# Reshaping a nanobody against a Halobacillus lipoprotein

A tyrosine sits on a helix of the small peptidoglycan-associated lipoprotein from Halobacillus, offering a binder both a flat aromatic ring and a hydroxyl for hydrogen bonds. The site around it also takes in a valine-rich strand and loops bearing charged side chains. That protein was the target for a series of nanobody (VHH) variants. All structures and shifts in binding described here came from computation, and none from measurement.

Target sequence: MKKTYFWYVLVLLFILTGCTSGQQSLPLPERDGDFHFQAFVEEVPKEGEADPEYERMYDLVAKMQANEAIDLTQVDVQVKKEAPIQAHGEEIVRFPTYLVLDREGIVLKTTKLDEIEEFIDHAGTKD

Starting nanobody: EVQLVESGGGLVKPGGSLRLSCAASGFKFGLYSMAWFRQAPGKEREFVSAIGQNGNTDYADSVKGRFTISRDNAKNSLYLQMNSLRAEDTAVYYCAAFLTSNIEFIKGGHIVWGQGTLVTVSS

Predicted starting complex, target first:
Amino acid sequence: MKKTYFWYVLVLLFILTGCTSGQQSLPLPERDGDFHFQAFVEEVPKEGEADPEYERMYDLVAKMQANEAIDLTQVDVQVKKEAPIQAHGEEIVRFPTYLVLDREGIVLKTTKLDEIEEFIDHAGTKD
Amino acid sequence: EVQLVESGGGLVKPGGSLRLSCAASGFKFGLYSMAWFRQAPGKEREFVSAIGQNGNTDYADSVKGRFTISRDNAKNSLYLQMNSLRAEDTAVYYCAAFLTSNIEFIKGGHIVWGQGTLVTVSS
Repeated sequence: MKKTYFWYVLVLLFILTGCTSGQQSLPLPERDGDFHFQAFVEEVPKEGEADPEYERMYDLVAKMQANEAIDLTQVDVQVKKEAPIQAHGEEIVRFPTYLVLDREGIVLKTTKLDEIEEFIDHAGTKD
Repeated sequence: EVQLVESGGGLVKPGGSLRLSCAASGFKFGLYSMAWFRQAPGKEREFVSAIGQNGNTDYADSVKGRFTISRDNAKNSLYLQMNSLRAEDTAVYYCAAFLTSNIEFIKGGHIVWGQGTLVTVSS
């Protein structure tokens, strides 16, 4: 009984490790003041296809790079997959979802680029 | 402002070689995956090669073994070494930058484009 239960626990650990190996979110930045930006999108637009949300996302990444209070050190756009996406203790269930990460974790999780722009505009403000 | 400027195109005979360069400015080059596309007259722009932020590469089947993509992050530059050129390689070649690390998904989409450099392969 106890040995059988221990064996089931080991098998479950292997299954979980294998089944959860989807594409993961970016690691956290290593230094204070560094930021990572990650987007999770339903699809990447085809060439010539208009996608104003996707285009605005690129414009806001450029705005982050130009902001002296934001040291943007990694960026990634991940396309939705069949497997659930987990990012720093959060499940990503809506698309698009945008994350801003610092050394301590998720600074902002949102589906709205307006909130990303507000973050950029208020960066460097101390509490 | 964000700019990509291609150079190194020209006229070359079949079997010849060219090396294309793409100079990037106005953005943090190391944050981006980079690609080469090409467009022959009257045809749609097609994928040639891509290189990711960590140096992983992909090639269209038509250029595998003949073309080599590389990048130099210290010089903000992307390169395409084209060997064993054929008439069907004649096109305007475009440099492109994009944010996804999965270079297999770059078949299109919104990315920053250069103005292009013409490669003509003619006997």

Each variant was compared with the parent sequence, meaning the best design up to that point. Residues are numbered sequentially along each chain, without an antibody numbering scheme.

## Valine in place of Gly108

Valine in place of Gly108, in the binder's CDR3 loop, lowered predicted affinity. Neither this variant nor the starting nanobody could be placed reliably on the target, so contacts offered no explanation. Glycine stayed.

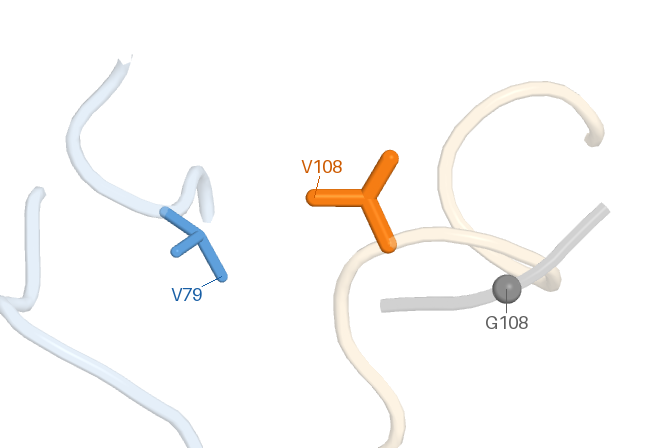
Valine in place of Gly108 near target Val79, with the old binder laid onto the new pose, the old residue in gray, the new in orange and the target in blue. Here and below, any dashes link polar atoms that lie close in one sampled model; a bond that most other predictions lack is treated as absent in the text.

## Leucine in place of Phe105, arginine in place of Lys107

Leucine in place of Phe105 and arginine in place of Lys107, both in CDR3, were together computed to be favorable. The binder now had a well-defined pose, in which Leu105 rested against target Val79 while Arg107 made no lasting contact. Leucine is a natural partner for a nonpolar valine, but neither change was tested alone. Both entered the parent sequence.

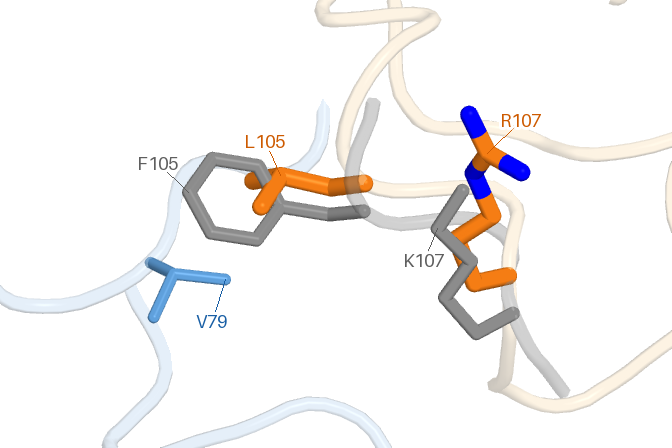
Leucine in place of Phe105 and arginine in place of Lys107, with target Val79.

## Methionine in place of Ser101, arginine in place of Gly109

Predicted affinity was far lower with methionine in place of Ser101 and arginine in place of Gly109. In the parent's CDR3, Ser101 had hydrogen-bonded to target Asp76 through both backbone and side chain, and Gly109 had grazed target Lys46. The variant had no dependable pose. Methionine lacks serine's hydroxyl, and arginine would put positive charge near a lysine, so either could have hurt. Neither was kept.

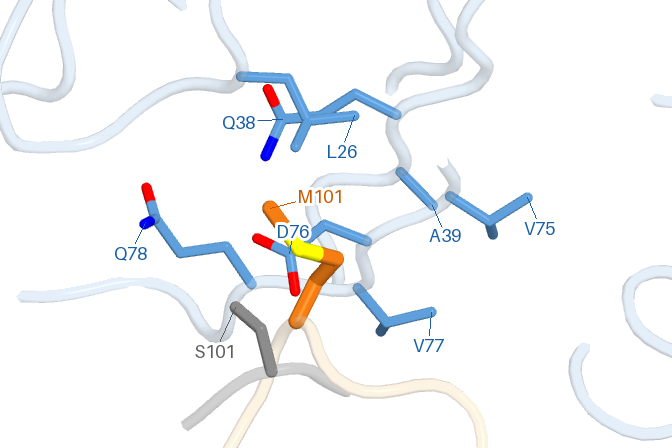
Methionine in place of Ser101, laid onto the parent's pose, with target residues including Val75, Asp76, Val77 and Gln78.

## Asparagine in place of Leu99

Asparagine in place of Leu99, in CDR3, was computed to be strongly unfavorable. The leucine had nestled among target Tyr58, Val61 and Val75, spanning helix and strand, while its backbone hydrogen-bonded to Tyr58. With asparagine, the binder's position became uncertain. The two side chains are similar in size, which suggests that a polar amide was a poor match for this greasy patch. Leucine remained.

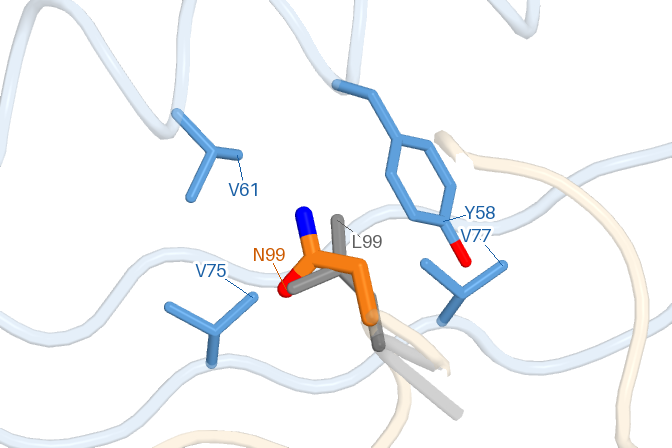
Asparagine in place of Leu99, laid onto the parent's pose beside target Tyr58, Val61, Val75 and Val77.

## Phenylalanine in place of Thr100

With phenylalanine in place of Thr100, the next CDR3 residue, predicted affinity was lower. Threonine had both leaned on target Val77 and hydrogen-bonded to its backbone, whereas the variant found no clear pose. A phenyl ring is bulkier and cannot make that bond, which may explain the loss. The change was dropped.

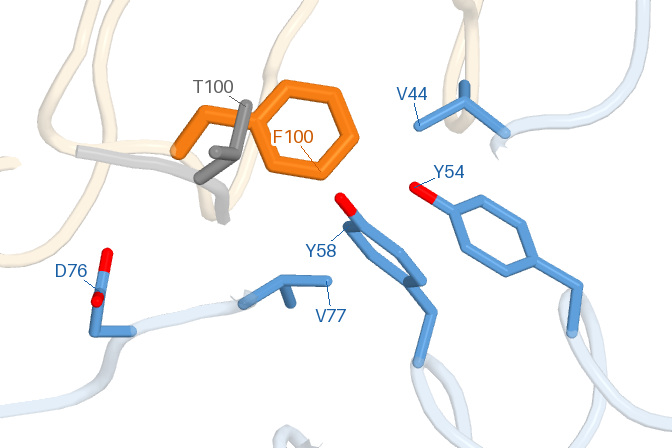
Phenylalanine in place of Thr100, with target Val44, Tyr54, Tyr58, Asp76 and Val77.

## Phenylalanine in place of Leu99

Phenylalanine in place of Leu99 was computed to be unfavorable, leaving the parent sequence as it was. Leucine's fit against target Tyr58, Val61 and Val75 gave way to a poorly defined complex. The penalty was milder than with asparagine, so nonpolar character probably counted for something, but the patch seemed to select for shape as well.

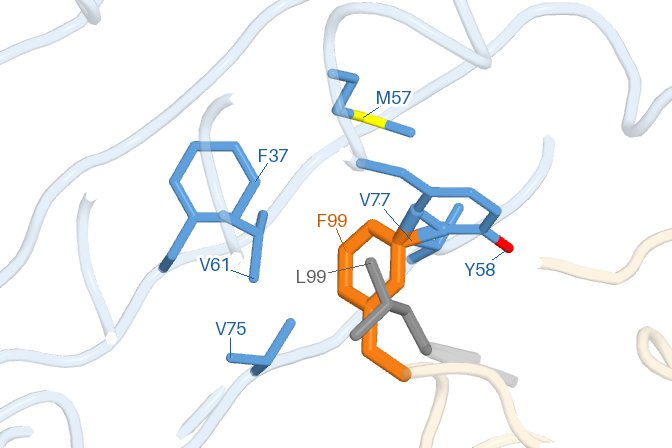
Phenylalanine in place of Leu99, with target residues including Tyr58, Val61 and Val75.

## Tyrosine in place of both Leu31 and Gly108

Tyrosine in place of both Leu31 in CDR1 and Gly108 in CDR3 gave far lower predicted affinity. Leu31 had lain against target Gln65 and the stretch from Leu72 to Val75, while Gly108 had skimmed the target loop from Pro45 to Glu47. No trustworthy pose remained. A large ring could have crowded either spot, and the pair was discarded.

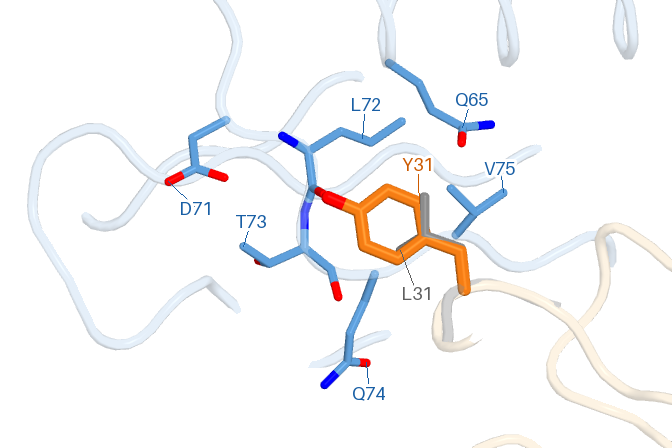
Tyrosine in place of Leu31, laid onto the parent's pose beside target Gln65 and Asp71 through Val75.

## Methionine in place of Gly109, tryptophan in place of His110

Methionine in place of Gly109, combined with tryptophan in place of His110, was computed to be unfavorable. In CDR3, His110 had sat against target Tyr54, Glu55 and Tyr58, and Gly109 had just reached target Lys46. The variant's contacts could not be assigned reliably. Enlarging two neighbors may have added more bulk than the loop could accommodate. The parent sequence stood.

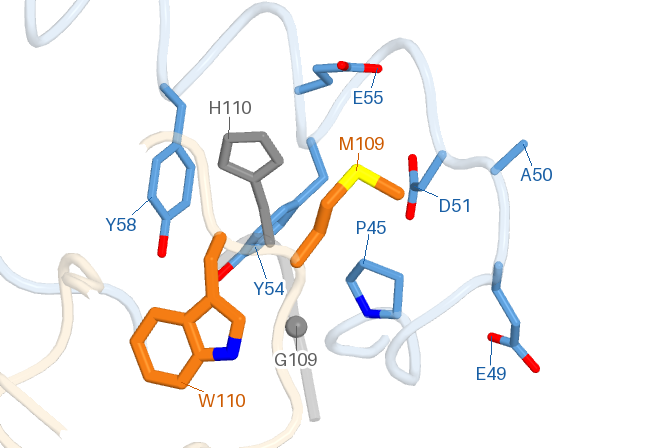
Methionine in place of Gly109 and tryptophan in place of His110, with target residues including Pro45, Tyr54, Glu55 and Tyr58.

## Aspartate in place of Leu31

Aspartate in place of Leu31 sent predicted affinity far lower. Leucine's packing against target Gln65 and Leu72 through Val75 was replaced by no settled arrangement. Because this change came alone, it showed that position 31 itself mattered. A short, charged side chain probably filled the space poorly and was costly to remove from water. Leucine was retained.

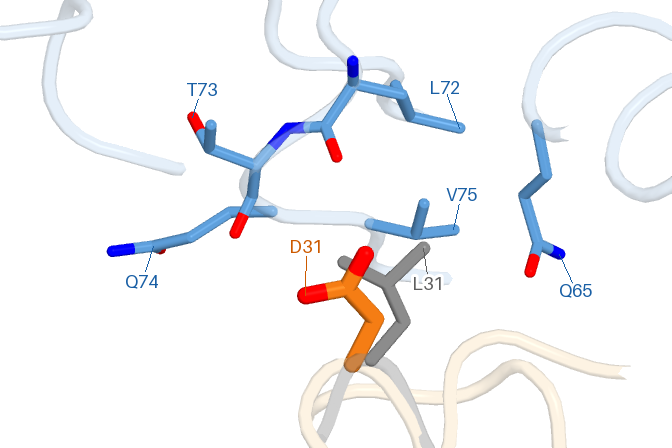
Aspartate in place of Leu31, laid onto the parent's pose beside target Gln65 and Leu72 through Val75.

## Aspartate in place of Phe98

Aspartate in place of Phe98, early in CDR3, was computed to be unfavorable and was not kept. Phe98 had only brushed target Tyr58, yet the variant's pose was uncertain. So slight a contact hardly explains the result, and the ring may instead have supported the binder's own loop.

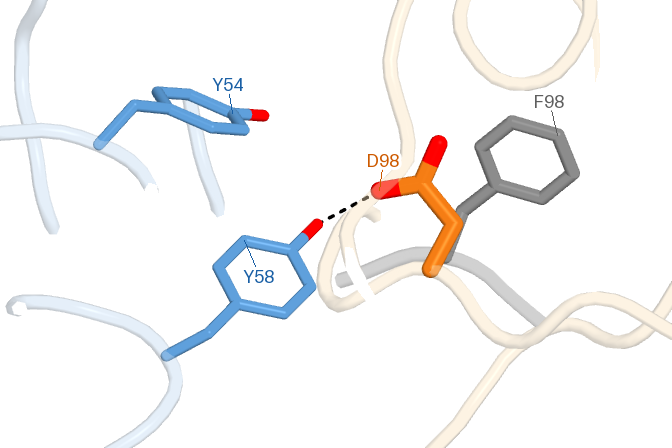
Aspartate in place of Phe98, with target Tyr54 and Tyr58.

## Isoleucine in place of Leu99, proline in place of Gly109

Predicted affinity was much lower with isoleucine in place of Leu99 and proline in place of Gly109. The parent had set Leu99 against target Tyr58, Val61 and Val75, with Gly109 near target Lys46, but this variant could not be positioned with confidence. Isoleucine branches closer to the backbone than leucine, and proline restricts a backbone that glycine leaves free. Either might have distorted CDR3, and both were left behind.

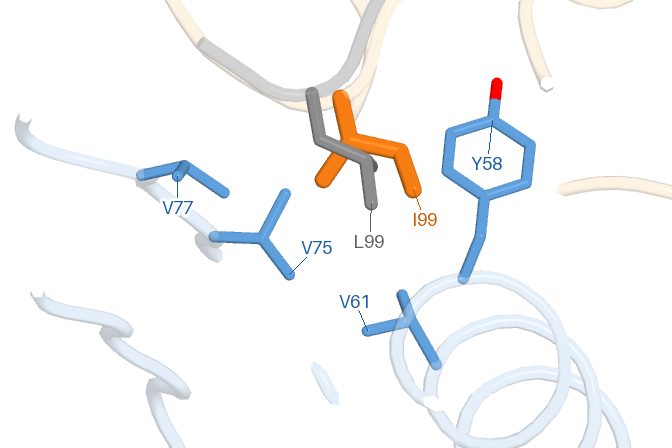
Isoleucine in place of Leu99, with target Tyr58, Val61, Val75 and Val77.

## Leucine in place of Gly52

Leucine in place of Gly52, in CDR2, was computed to be strongly favorable. Neither residue made a persistent contact with the target. Elsewhere, however, binder Ser101 gained a hydrogen bond to target Gln78, and binder Leu105 reached target Val44. The effect therefore looked indirect, perhaps arising from the new side chain bracing CDR3. Leu52 joined the parent sequence.

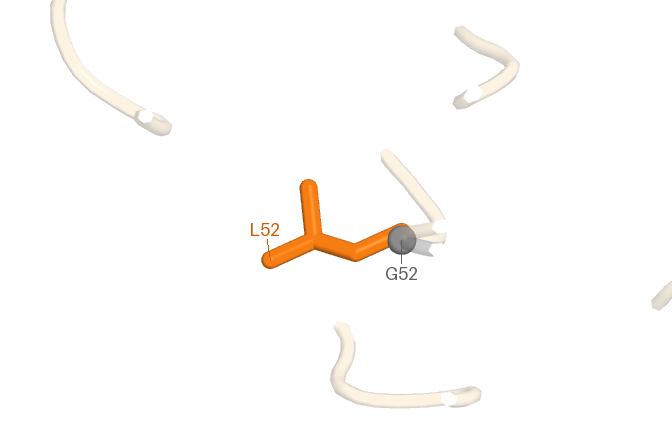
Leucine in place of Gly52, with no target residue close enough to be drawn.

## Glutamate in place of His110

Glutamate in place of His110 made predicted affinity far lower. In the current parent, the histidine ring had rested on target Pro45 and Tyr54. Glutamate instead hydrogen-bonded to target Tyr58, and the salt bridge between binder Lys28 and target Asp71 disappeared. The new bond apparently could not repay these losses, so histidine stayed.

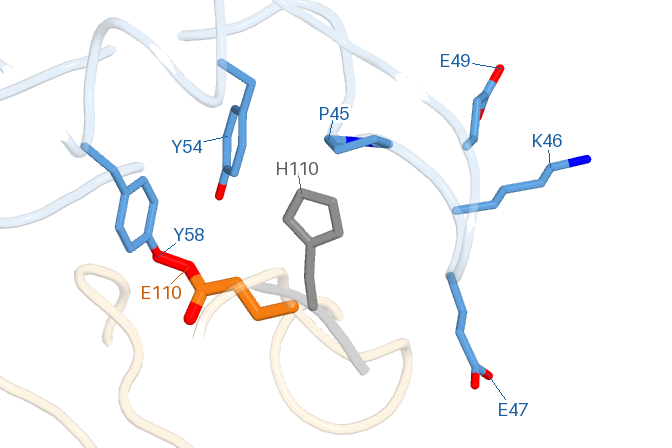
Glutamate in place of His110, with target residues including Pro45, Tyr54 and Tyr58.

## Valine in place of Leu31, arginine in place of Leu105

Valine in place of Leu31 with arginine in place of Leu105 was computed to be highly unfavorable. Leu31 had covered target Gln65 and Leu72 through Val75, and Leu105 had met target Val44 and Val79. No convincing pose emerged without them. Valine may have been too short for the first patch, or arginine too polar for the second. Both leucines were kept.

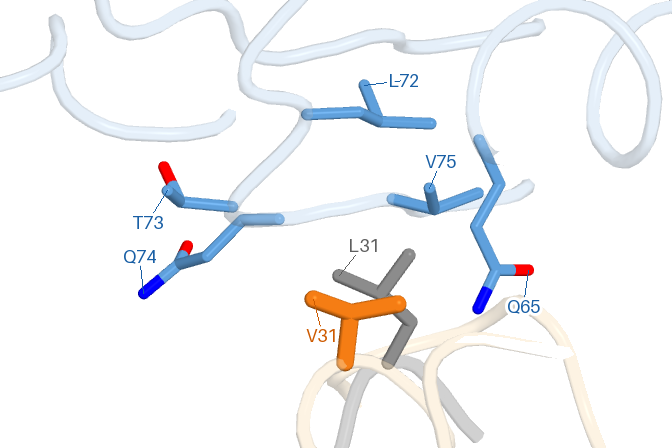
Valine in place of Leu31, with target Gln65 and Leu72 through Val75.

## Glycine in place of Ile111

With glycine in place of Ile111, in CDR3, predicted affinity was far higher. Isoleucine had pressed against target Tyr58, which glycine scarcely reached. In exchange, the backbone of binder His110 gained a hydrogen bond to that tyrosine, and binder Leu105 added contacts with target Tyr54 and Val77. Less bulk or more backbone freedom plausibly let the loop settle closer. This variant became the parent sequence.

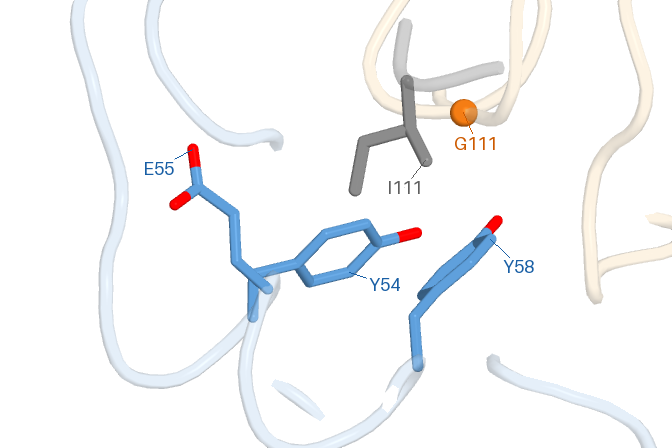
Glycine in place of Ile111, with target Tyr54, Glu55 and Tyr58.

## Glutamine in place of Leu31, tyrosine in place of Ala97

Glutamine in place of Leu31 and tyrosine in place of Ala97 were together computed to be very unfavorable. Glutamine hydrogen-bonded to the backbone of target Leu72 and Thr73, but leucine's broad packing shrank to Thr73 alone. In CDR3, Tyr97 only grazed target Tyr58, as alanine had.

Elsewhere, binder Tyr32 gained contact with target Val75, and binder His110 bonded to the backbone of target Pro45. However, binder Lys28 lost its hydrogen bonds to target Gln65 and Leu72, and binder Leu105 parted from target Val77. The losses seemingly outweighed the gains, though neither change could be singled out. Neither was carried forward.

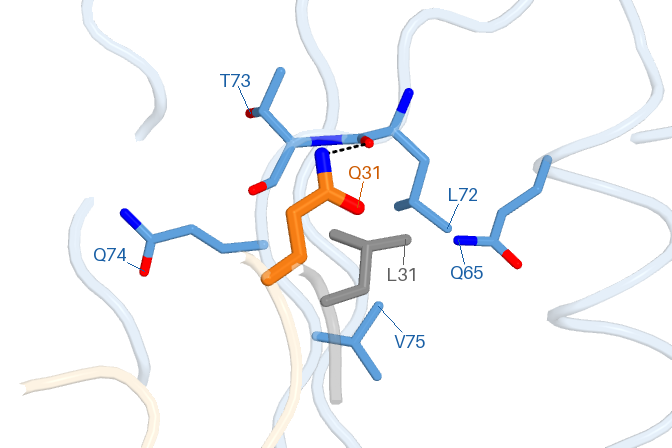
Glutamine in place of Leu31, with target Gln65 and Leu72 through Val75.

## Lysine in place of Leu31, isoleucine in place of Leu105

Lysine in place of Leu31 plus isoleucine in place of Leu105 left predicted affinity far lower. Leu31 had occupied its patch beside target Gln65, and Leu105 had touched target Val44, Tyr54 and Val77 through Val79. The variant's placement was unreliable. A charge at the first position, altered branching at the second, or both may have spoiled the fit, and the parent sequence was unchanged.

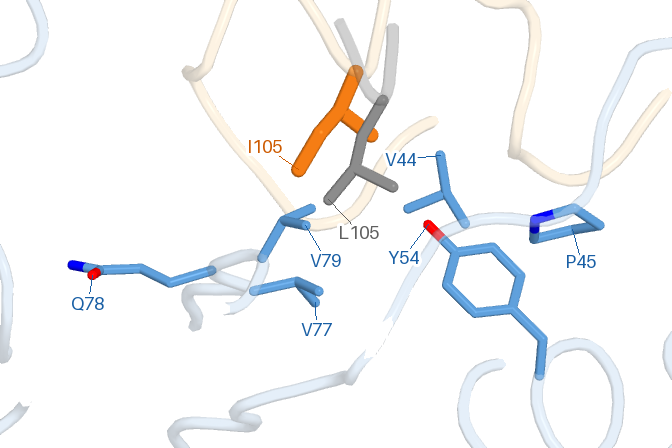
Isoleucine in place of Leu105, with target Val44, Pro45, Tyr54 and Val77 through Val79.

## The best design and what this target wants

The best design had leucine in place of Gly52, leucine in place of Phe105, arginine in place of Lys107 and glycine in place of Ile111. Its predicted affinity was far higher than that of the starting nanobody, and its interface was modelled with confidence.

Final nanobody: EVQLVESGGGLVKPGGSLRLSCAASGFKFGLYSMAWFRQAPGKEREFVSAILQNGNTDYADSVKGRFTISRDNAKNSLYLQMNSLRAEDTAVYYCAAFLTSNIELIRGGHGVWGQGTLVTVSS

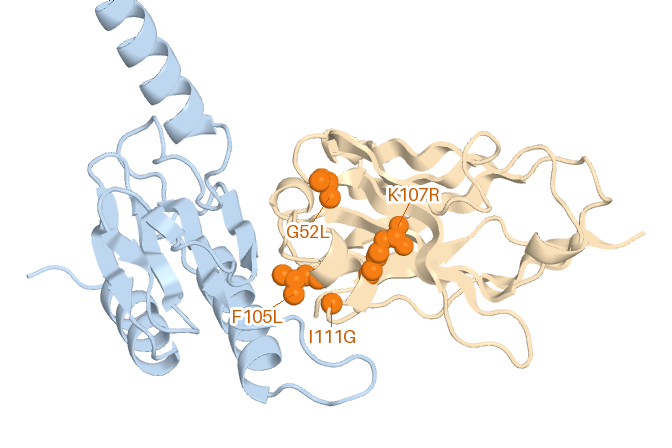
The whole final complex, with the target in pale blue, the binder in pale orange and the side chains that differ from the start as orange spheres.

The predictions favored a binder with leucines on three largely nonpolar patches. Leu31 lay against target Gln65 and Leu72 through Val75, Leu99 against target Tyr58, Val61 and Val75, and Leu105 against target Val44, Tyr54 and Val77 through Val79. Leucine outranked every alternative tried at these positions, although position 105 was never changed alone.

They also favored small hydroxyl-bearing residues along the target's strand, where binder Thr100 bonded to the backbone of Val77 and binder Ser101 to Asp76 and Gln78. The binder's Gln53 and the backbone of its Leu99 added further bonds to that strand. Histidine suited position 110, fitting against target Pro45, Lys46 and Tyr54. Untested binder positions completed the interface: Lys28 and framework Arg45 formed salt bridges with target Asp71 and Glu47 respectively, Tyr32 bonded to target Gln65, and Val112 rested on target Tyr58.

The predictions argued against charged or polar replacements for the leucines, aromatic bulk at 99 or 100, acids at 98 or 110, and larger residues at Gly108 or, less certainly, Gly109. They favored leucine at 52 and glycine at 111, which made little or no contact themselves but appeared to help CDR3 meet the target.